The bleomycin resistance protein from Pseudomonadota offers a binder a chemically mixed site. Small apolar side chains on a helix adjoin loops with polar backbone groups, and an acidic residue lies nearby. A binder has to cover the apolar surface while compensating any polar groups it takes out of water.

The target sequence is: MEFNALYPEFLVRDLAQSLRFYSDTLGFKVEYVRPEEQFAFLSLQGAQLMLLQDNANTHSKTGDLDYPRGRGVNFSIRVPLLAPIEAALAGMGHPLRIPVRESWHRDGNRFHGEKQLWVMDPDGYLLRFVQSLGISGV

The starting design is a 91-residue minibinder: SDDEEEARERLLRRIRRVLRRIVKALNEGDDERIRELVENLLEGLDDKGVRRTYQVFARALQRIALRYGVESGEKVHRIFEEALKEVARRQ

A model of the two together, with the target as the first chain:
């Protein structure tokens, strides 16, 4: 496995719960785990992230971790299709942060289209899944 | 448990075999064959087995969309959803 130049670590309250959400619902691959450290390394479509269950001794805490965690940041992950992720979340009764919406952005003489699915994980970290809709001409 | 993990591994192998056949049927334009394959896979699974099957399919659909186009991935996903409803209706 090759590591990306950037792979964030999410401090979570319950690693087993988070793994069910990320792997079973969202479709992330568990690349490896370190059970003695309550740690997992995950990937999806080339994106990589880590989950670490925090406790009183966790040095990487930057302050109080009241819900929702990760305030002020969010994480965009490109995927070919939103529909399977959307259906999996709906099947679990897990709400989206906002309804799926389509947008088109000018890039010179062309427009690039995308759809986004916004979802908070069990600890409140905001994920934005992005599906490209291609390019629209002139 | 060991028994639960073994059952999970057998289901995963079956799902992967069915996915290969779905890709073949997709390349042949045989939508009815895709539907038959999915319905047969889902038949007799409990709720846990259905969820596991969908999780594996969701990852495979991303690969299908990359290789064969978004429309192909969306088609296979739609067929899966319809098959799920049909199998649930029969139970």
């Amino acid at each position: 496995m090759e590591f990306n130049a950037l792979y964030p670590e999410f401090l979570v309250r319950d690693l087993a719960q988070s793994l069910r959400f990320y792997s079973d619902t969202l479709g992330f691959k568990v690349e490896y785990v370190r059970p003695e450290e309550q740690f997992a390394f995950l990937s999806l479509q080339g994106a990589q992230l880590m989950l670490l269950q925090d406790n009183a001794n966790t040095h990487s805490k930057t302050g109080d971790l009241d819900y929702p965690r990760g305030r002020g940041v969010n994480f965009s992950i490109r995927v070919p299709l939103l529909a399977p992720i959307e259906a999996a979340l709906a099947g679990m009764g897990h709400p989206l942060r906002i309804p799926v919406r389509e947008s088109w952005h000018r890039d010179g003489n062309r427009f690039h289209g995308e759809k986004q699915l916004w979802v908070m994980d069990p600890d409140g970290y905001l994920l934005r899944f992005v599906q490209s809709l291609g390019i629209s001409g002139v | 448990s060991d028994d639960e993990e073994e059952a999970r591994e057998r289901l995963l192998r079956r799902i992967r075999r069915v996915l290969r056949r779905i890709v073949k049927a997709l390349n042949e334009g045989d939508d009815e064959r895709i539907r038959e394959l999915v319905e047969n896979l889902l038949e007799g699974l409990d709720d846990k087995g259905v969820r596991r099957t969908y999780q594996v399919f969701a990852r495979a659909l991303q690969r299908i969309a990359l290789r064969y186009g978004v429309e192909s991935g969306e088609k296979v996903h739609r067929i899966f959803e319809e098959a799920l409803k049909e199998v649930a209706r029969r139970q």

All structures and effects on binding here are computed predictions, plausible but unmeasured.

The binder's third helix supplies most of the starting interface, running from target Asp24 and Ala88 past Gly27 and Pro84 to the loop carrying Pro80 and Leu81. Its fourth helix lies against target Leu81, Ala83 and Pro84. Every substitution is made in the binder, on the running best, which is initially the starting design.

## Gln62Ile and Glu81Asp

Gln62, on the third helix, rests against target Pro80 and Leu81 and hydrogen-bonds to the Leu81 backbone. The binder's own Glu81, on the fourth helix, grazes target Ala87. Compared with the running best, the Gln62Ile and Glu81Asp variant is predicted to bind far worse. No reliable binding arrangement emerges. Isoleucine cannot make the side-chain hydrogen bond, which is a possible cause.

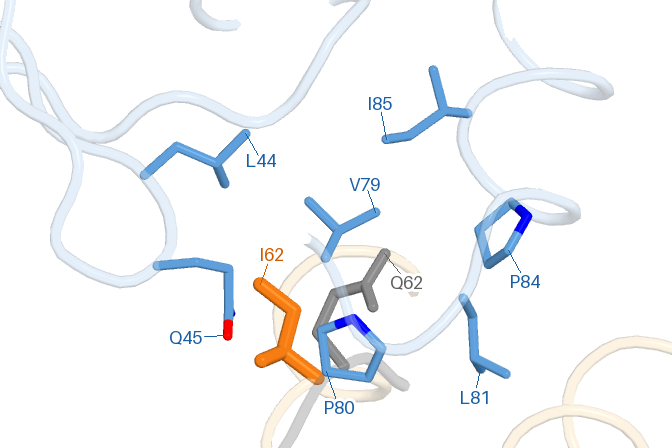
Gln62Ile overlaid on the earlier design's pose, with the old side chain gray, the new one orange, and target residues including Pro80 and Leu81 blue. The close-ups each come from a single predicted structure, whose polar contacts are dashed; the discussion ignores those that don't recur across predictions.

## Gln62Met and Glu81Phe

The same two positions, facing the target's Leu81 loop and Ala87, now both become hydrophobic. Together, Gln62Met and Glu81Phe appear highly detrimental to predicted binding, and the binder cannot be placed with confidence. Methionine has roughly glutamine's reach but lacks its amide, though the bulky phenylalanine could also contribute.

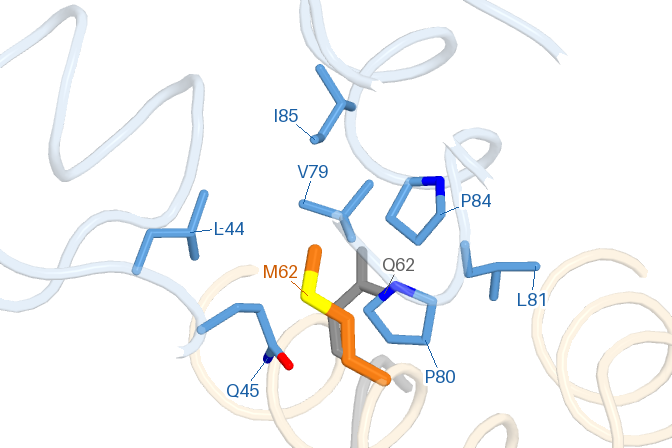
Gln62Met with target Gln45, Pro80, Leu81 and Pro84.

## Gln55Met and Gln62Met

Gln55, also on the third helix, contacts target Asp24 and hydrogen-bonds to its backbone, much as Gln62 does at target Leu81. The binder with Gln55Met and Gln62Met is a much weaker predicted hit than the running best. Its contacts are uncertain, but neither methionine can supply the hydrogen bond that the glutamine made.

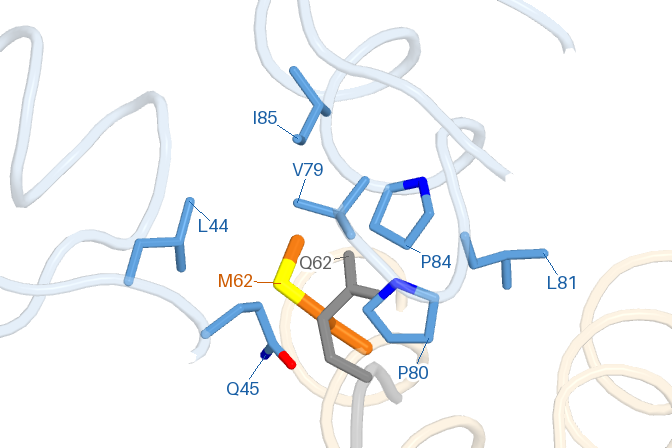
Gln62Met with target Val79, Pro80 and Leu81.

## Gln62Leu and Gly73Met

Gly73, on the fourth helix, just brushes target Leu81, the residue to which Gln62 bonds. Binding after Gln62Leu and Gly73Met is expected to be much weaker, with no dependable pose. The missing amide, crowding where glycine left room, or both could be responsible.

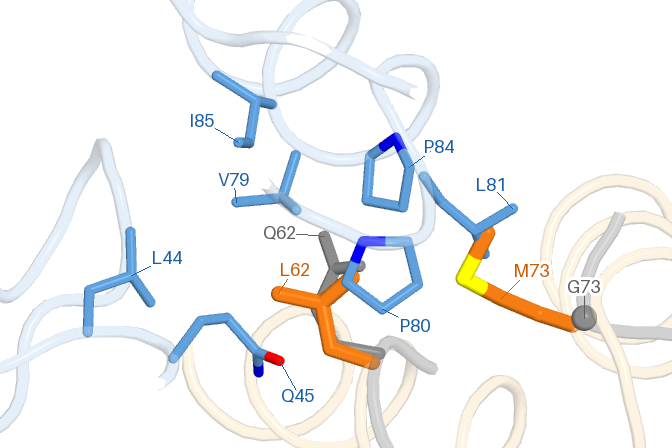
Gln62Leu and Gly73Met overlaid on the earlier pose, with target Pro80, Leu81 and Pro84.

## Gln62Arg and Leu66Ile

Gln62 and Leu66 sit one helical turn apart, both against target Pro80. The model here combines Gln62Arg with Leu66Ile, and the pair appears to impair binding severely. The interface is left undefined. Arginine can donate hydrogen bonds but may be too long for this spot, while isoleucine's β-branch suits a helix less well than leucine does.

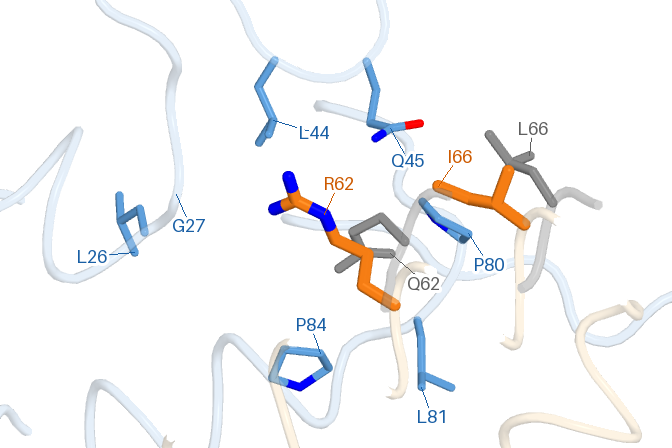
Gln62Arg and Leu66Ile with target Leu44, Gln45, Pro80 and Leu81.

## Gln62Ser and Glu74Phe

Glu74, on the fourth helix, lightly touches target Gln131 and Leu81, the partner of binder Gln62. Modeling suggests that Gln62Ser with Glu74Phe greatly loosens binding relative to the running best. There is no trustworthy complex to inspect. Serine is probably too short to reach the loop backbone, and the effect of phenylalanine cannot be separated out.

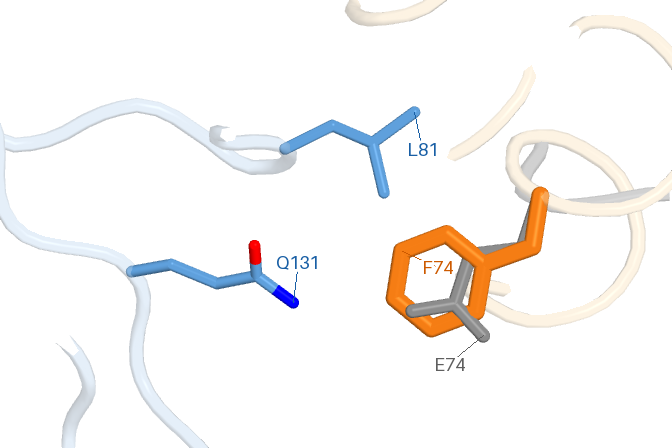
Glu74Phe overlaid on the earlier pose, with target Leu81 and Gln131.

## Gln55Ala and Leu66Ala

Gln55Ala removes the hydrogen bond to target Asp24, and Leu66Ala trims a side chain lying on target Pro80. Set against the running best, this variant is predicted to bind better, and both substitutions carry forward. Ala55 still meets Asp24, while Ala66 only skims target Gln45 and Pro80. Binder Gln62 gains contact with Gln45, and binder Ala65 with Pro80. Less bulk may let the helix settle against the loops, although neither alanine can be credited individually.

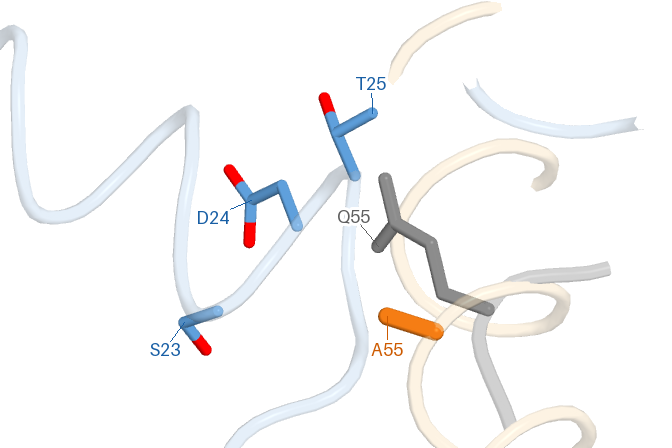
Gln55Ala with target Ser23, Asp24 and Thr25.

## Ala55Arg and Gly73Ala

Ala55 lies against target Asp24, and Gly73 sits at the edge of target Leu81. In the prediction, Ala55Arg with Gly73Ala appears very harmful to binding. The binder finds no well-defined placement. Arginine could complement the aspartate's charge, but one or both positions may lack space for added atoms.

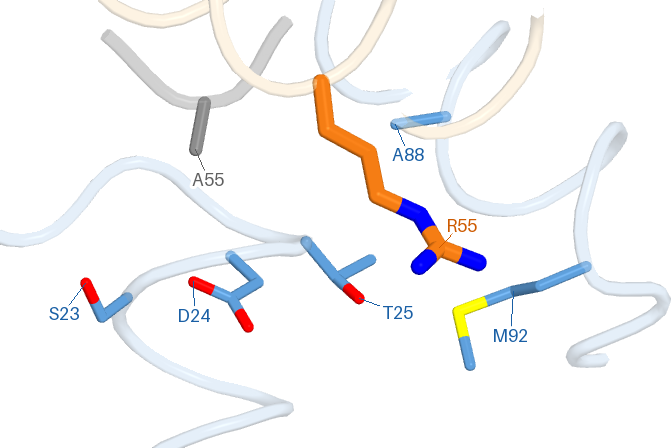
Ala55Arg with target Asp24, Ala88 and Met92.

## Gln62Leu

Gln62 now contacts target Gln45, Pro80 and Leu81, retaining its backbone hydrogen bond. With Gln62Leu alone, the binder is a weaker predicted hit than the running best. Leucine touches the same residues and adds target Leu44 and Val79, but loses the bond. This isolated change suggests that the amide is worth more here than broader hydrophobic contact, consistent with all the earlier replacements of Gln62.

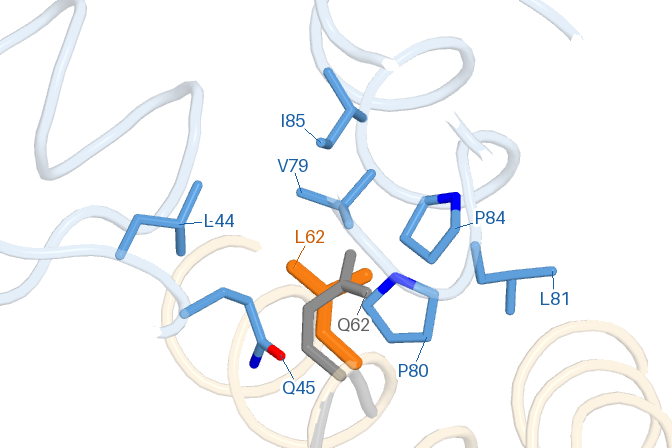
Gln62Leu with target Leu44, Gln45, Val79, Pro80 and Leu81.

## Glu81Asp

Binder Glu81 makes only glancing contact with target Ala87. Computed binding after Glu81Asp is about the same, so the running best stands. The shorter aspartate has no persistent target contact, implying that the original one matters little. It also points to Gln62Ile as the likelier problem in the first variant.

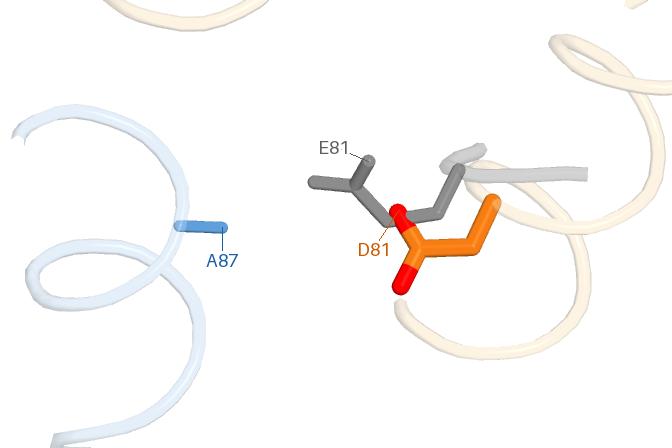
Glu81Asp with target Ala87.

## Tyr54Arg

In the running best, Tyr54 on the third helix only brushes target Pro84, Ala87 and Ala88. When Tyr54Arg is modeled, it appears to enhance binding, and it is kept. Arg54 rests properly against Ala88. Its flexible aliphatic stem may fit this small side chain better than a rigid ring does; no salt bridge is seen.

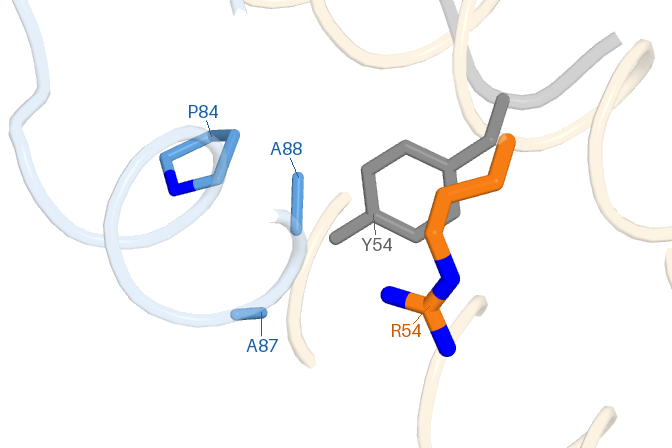
Tyr54Arg with target Pro84, Ala87 and Ala88.

## Arg51Gln

Arg51, a turn earlier on the third helix, leans on target Met92. The modeled complex suggests that Arg51Gln leaves binding essentially unchanged, and it is not adopted. Glutamine keeps the Met92 contact, and binder Gln62 picks up target Val79. The positive charge at position 51 seems dispensable.

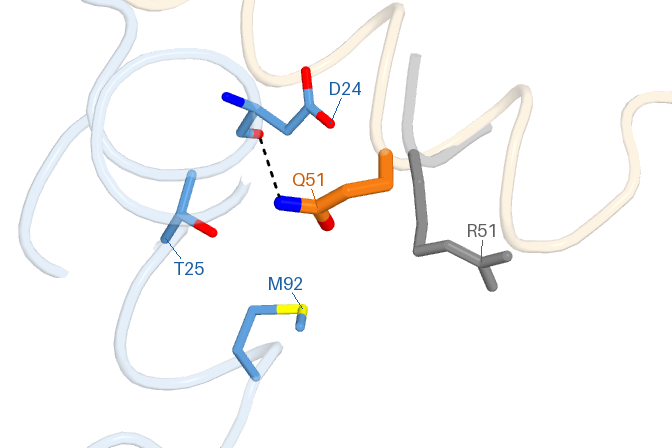
Arg51Gln with target Asp24, Thr25 and Met92.

## Ala55Glu and Ala65Ser

Ala55 faces target Asp24, while Ala65 nestles against target Pro80 and Leu81. The Ala55Glu and Ala65Ser variant is judged, in prediction, to bind far worse than the running best. Glu55 still touches Asp24 but brings like charges together, and Ser65 keeps Pro80 while losing Leu81. Both repulsion and a hydroxyl on an apolar patch are plausible costs.

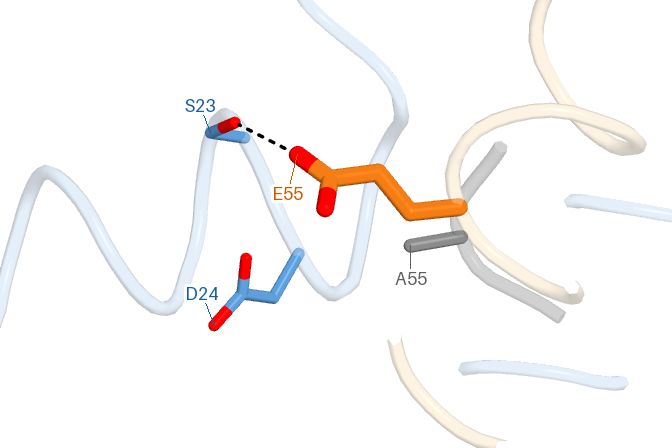
Ala55Glu with target Ser23 and Asp24.

## Arg59Lys and His77Phe

Arg59, on the third helix, lies along target Gly27 and Lys29 and hydrogen-bonds to the backbone of Gly27 and Phe28. His77, on the fourth, covers target Ala83 and Pro84. Arg59Lys with His77Phe appears detrimental to modeled binding. Lysine retains only the Gly27 contact, without hydrogen bonds, while phenylalanine keeps histidine's partners and adds target Ala87. The lost bonds may matter, but either substitution could be at fault.

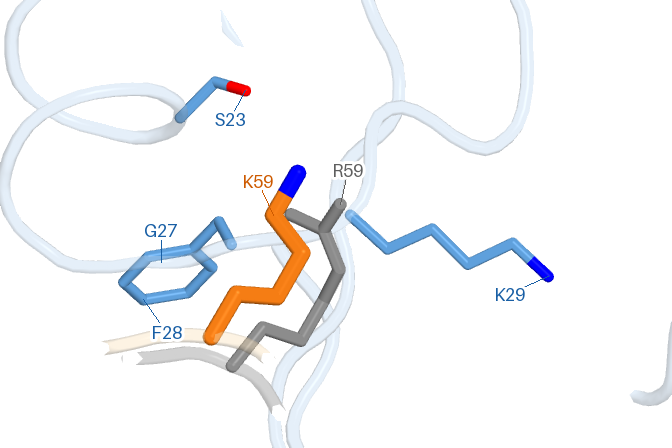
Arg59Lys with target Gly27, Phe28 and Lys29.

## Ala65Val and Glu74Ile

Ala65 sits against target Pro80 and Leu81, and binder Glu74 now also rests on Leu81. Predicted binding after Ala65Val and Glu74Ile is much weaker, and no convincing pose remains. Both put β-branched side chains into helices, and valine may be too large for the space alanine occupies.

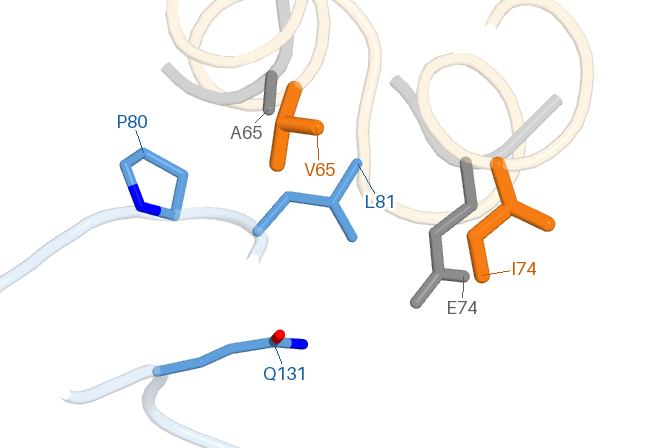
Ala65Val and Glu74Ile overlaid on the earlier pose, with target Pro80, Leu81 and Gln131.

## Ala55Arg and His77Asn

Ala55 touches target Asp24, and His77 touches target Ala83 and Pro84. Modeled together, Ala55Arg and His77Asn appear to impair binding greatly. Yet Arg55 forms a salt bridge with Asp24 and reaches target Ser23, Asn77 keeps both contacts, and binder Glu81 gains target Ala87. Binder Ala65 does lose target Pro80, perhaps because the helix shifts, but the contacts do not explain so large a drop.

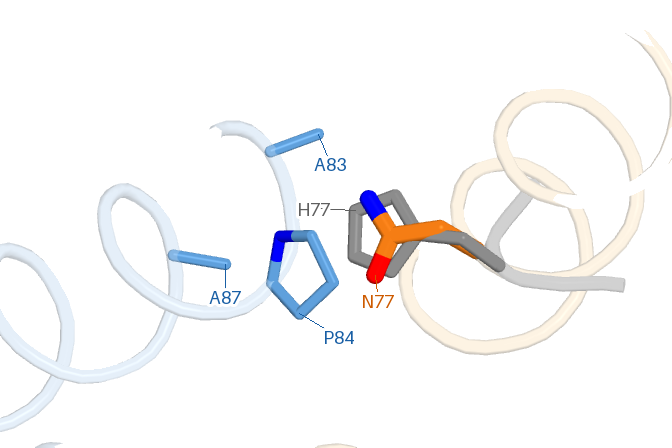
His77Asn with target Ala83, Pro84 and Ala87.

## Arg59Phe and Ala66Tyr

Arg59 bonds to the backbone of target Gly27 and Phe28, while Ala66 scarcely reaches target Gln45 and Pro80. The binder with Arg59Phe and Ala66Tyr is a comparable predicted hit to the running best, which stays in place. Phe59 lies against target Gly27, Lys29 and Leu44, Tyr66 remains peripheral, and Gln62 gains target Val79. Aromatic packing may compensate for the missing hydrogen bonds.

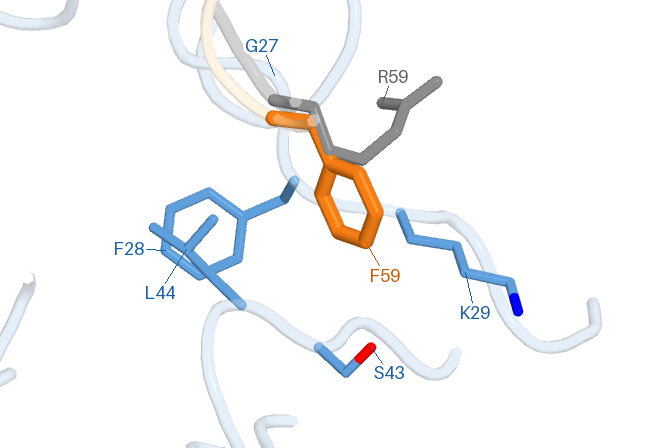
Arg59Phe with target Gly27, Phe28, Lys29 and Leu44.

## Arg52Leu and Ala58Val

On the third helix, Arg52 has no lasting target contact and Ala58 just grazes target Pro84. The modeled complex suggests that Arg52Leu with Ala58Val greatly tightens binding, and both are kept. Val58 spans target Gly27 and Pro84, plausibly filling a gap that alanine left. Leu52 makes no consistent target contact, but an indirect contribution through the binder's fold cannot be excluded.

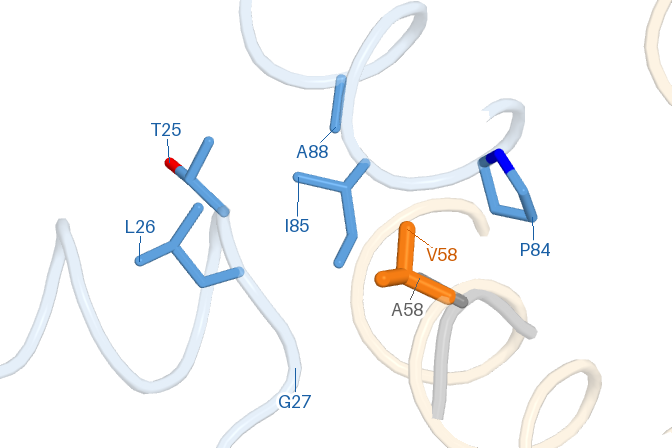
Ala58Val with target Leu26, Gly27, Pro84 and Ile85.

## What the predictions favor

The best design overall carries Arg52Leu, Tyr54Arg, Gln55Ala, Ala58Val and Leu66Ala. It is predicted to bind far better than the start, with a confidently modeled interface.

Its sequence is: SDDEEEARERLLRRIRRVLRRIVKALNEGDDERIRELVENLLEGLDDKGVRLTRAVFVRALQRIAARYGVESGEKVHRIFEEALKEVARRQ

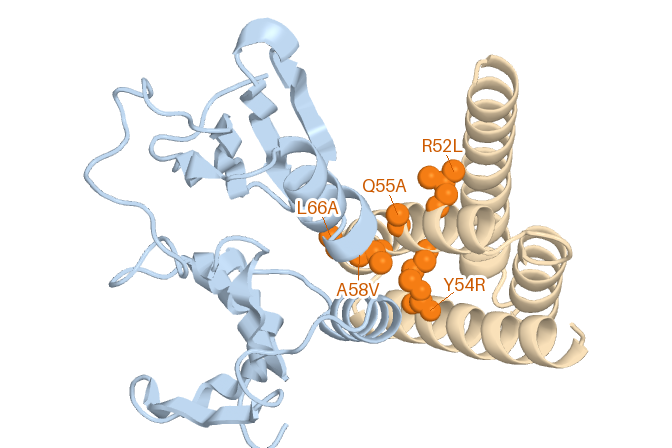
The final complex, with the target pale blue, the binder pale orange, and side chains that differ from the start as orange spheres.

The predictions favor a closely fitted helix anchored by glutamine at binder position 62, whose amide bonds to the backbone of target Leu81. Around it they favor compact apolar contacts: Val58 and Leu61 on target Pro84, Ala65 on target Pro80 and Leu81, and Ala55 beside target Asp24. Arginine is preferred to tyrosine at binder position 54, over target Ala88. Position 59 seems able to serve the target's Gly27 loop through either arginine's hydrogen bonds or aromatic packing. From the fourth helix, Glu74 and His77 complete the cover of target Leu81, Ala83 and Pro84, while binder positions 51, 66 and 81 look more tolerant.

The clearest thing to avoid is replacing Gln62. With less certainty, because the substitutions came in pairs, the predictions also disfavor long or charged side chains at 55, larger or polar ones at 65, lysine at 59, added bulk at 73 and replacement of His77.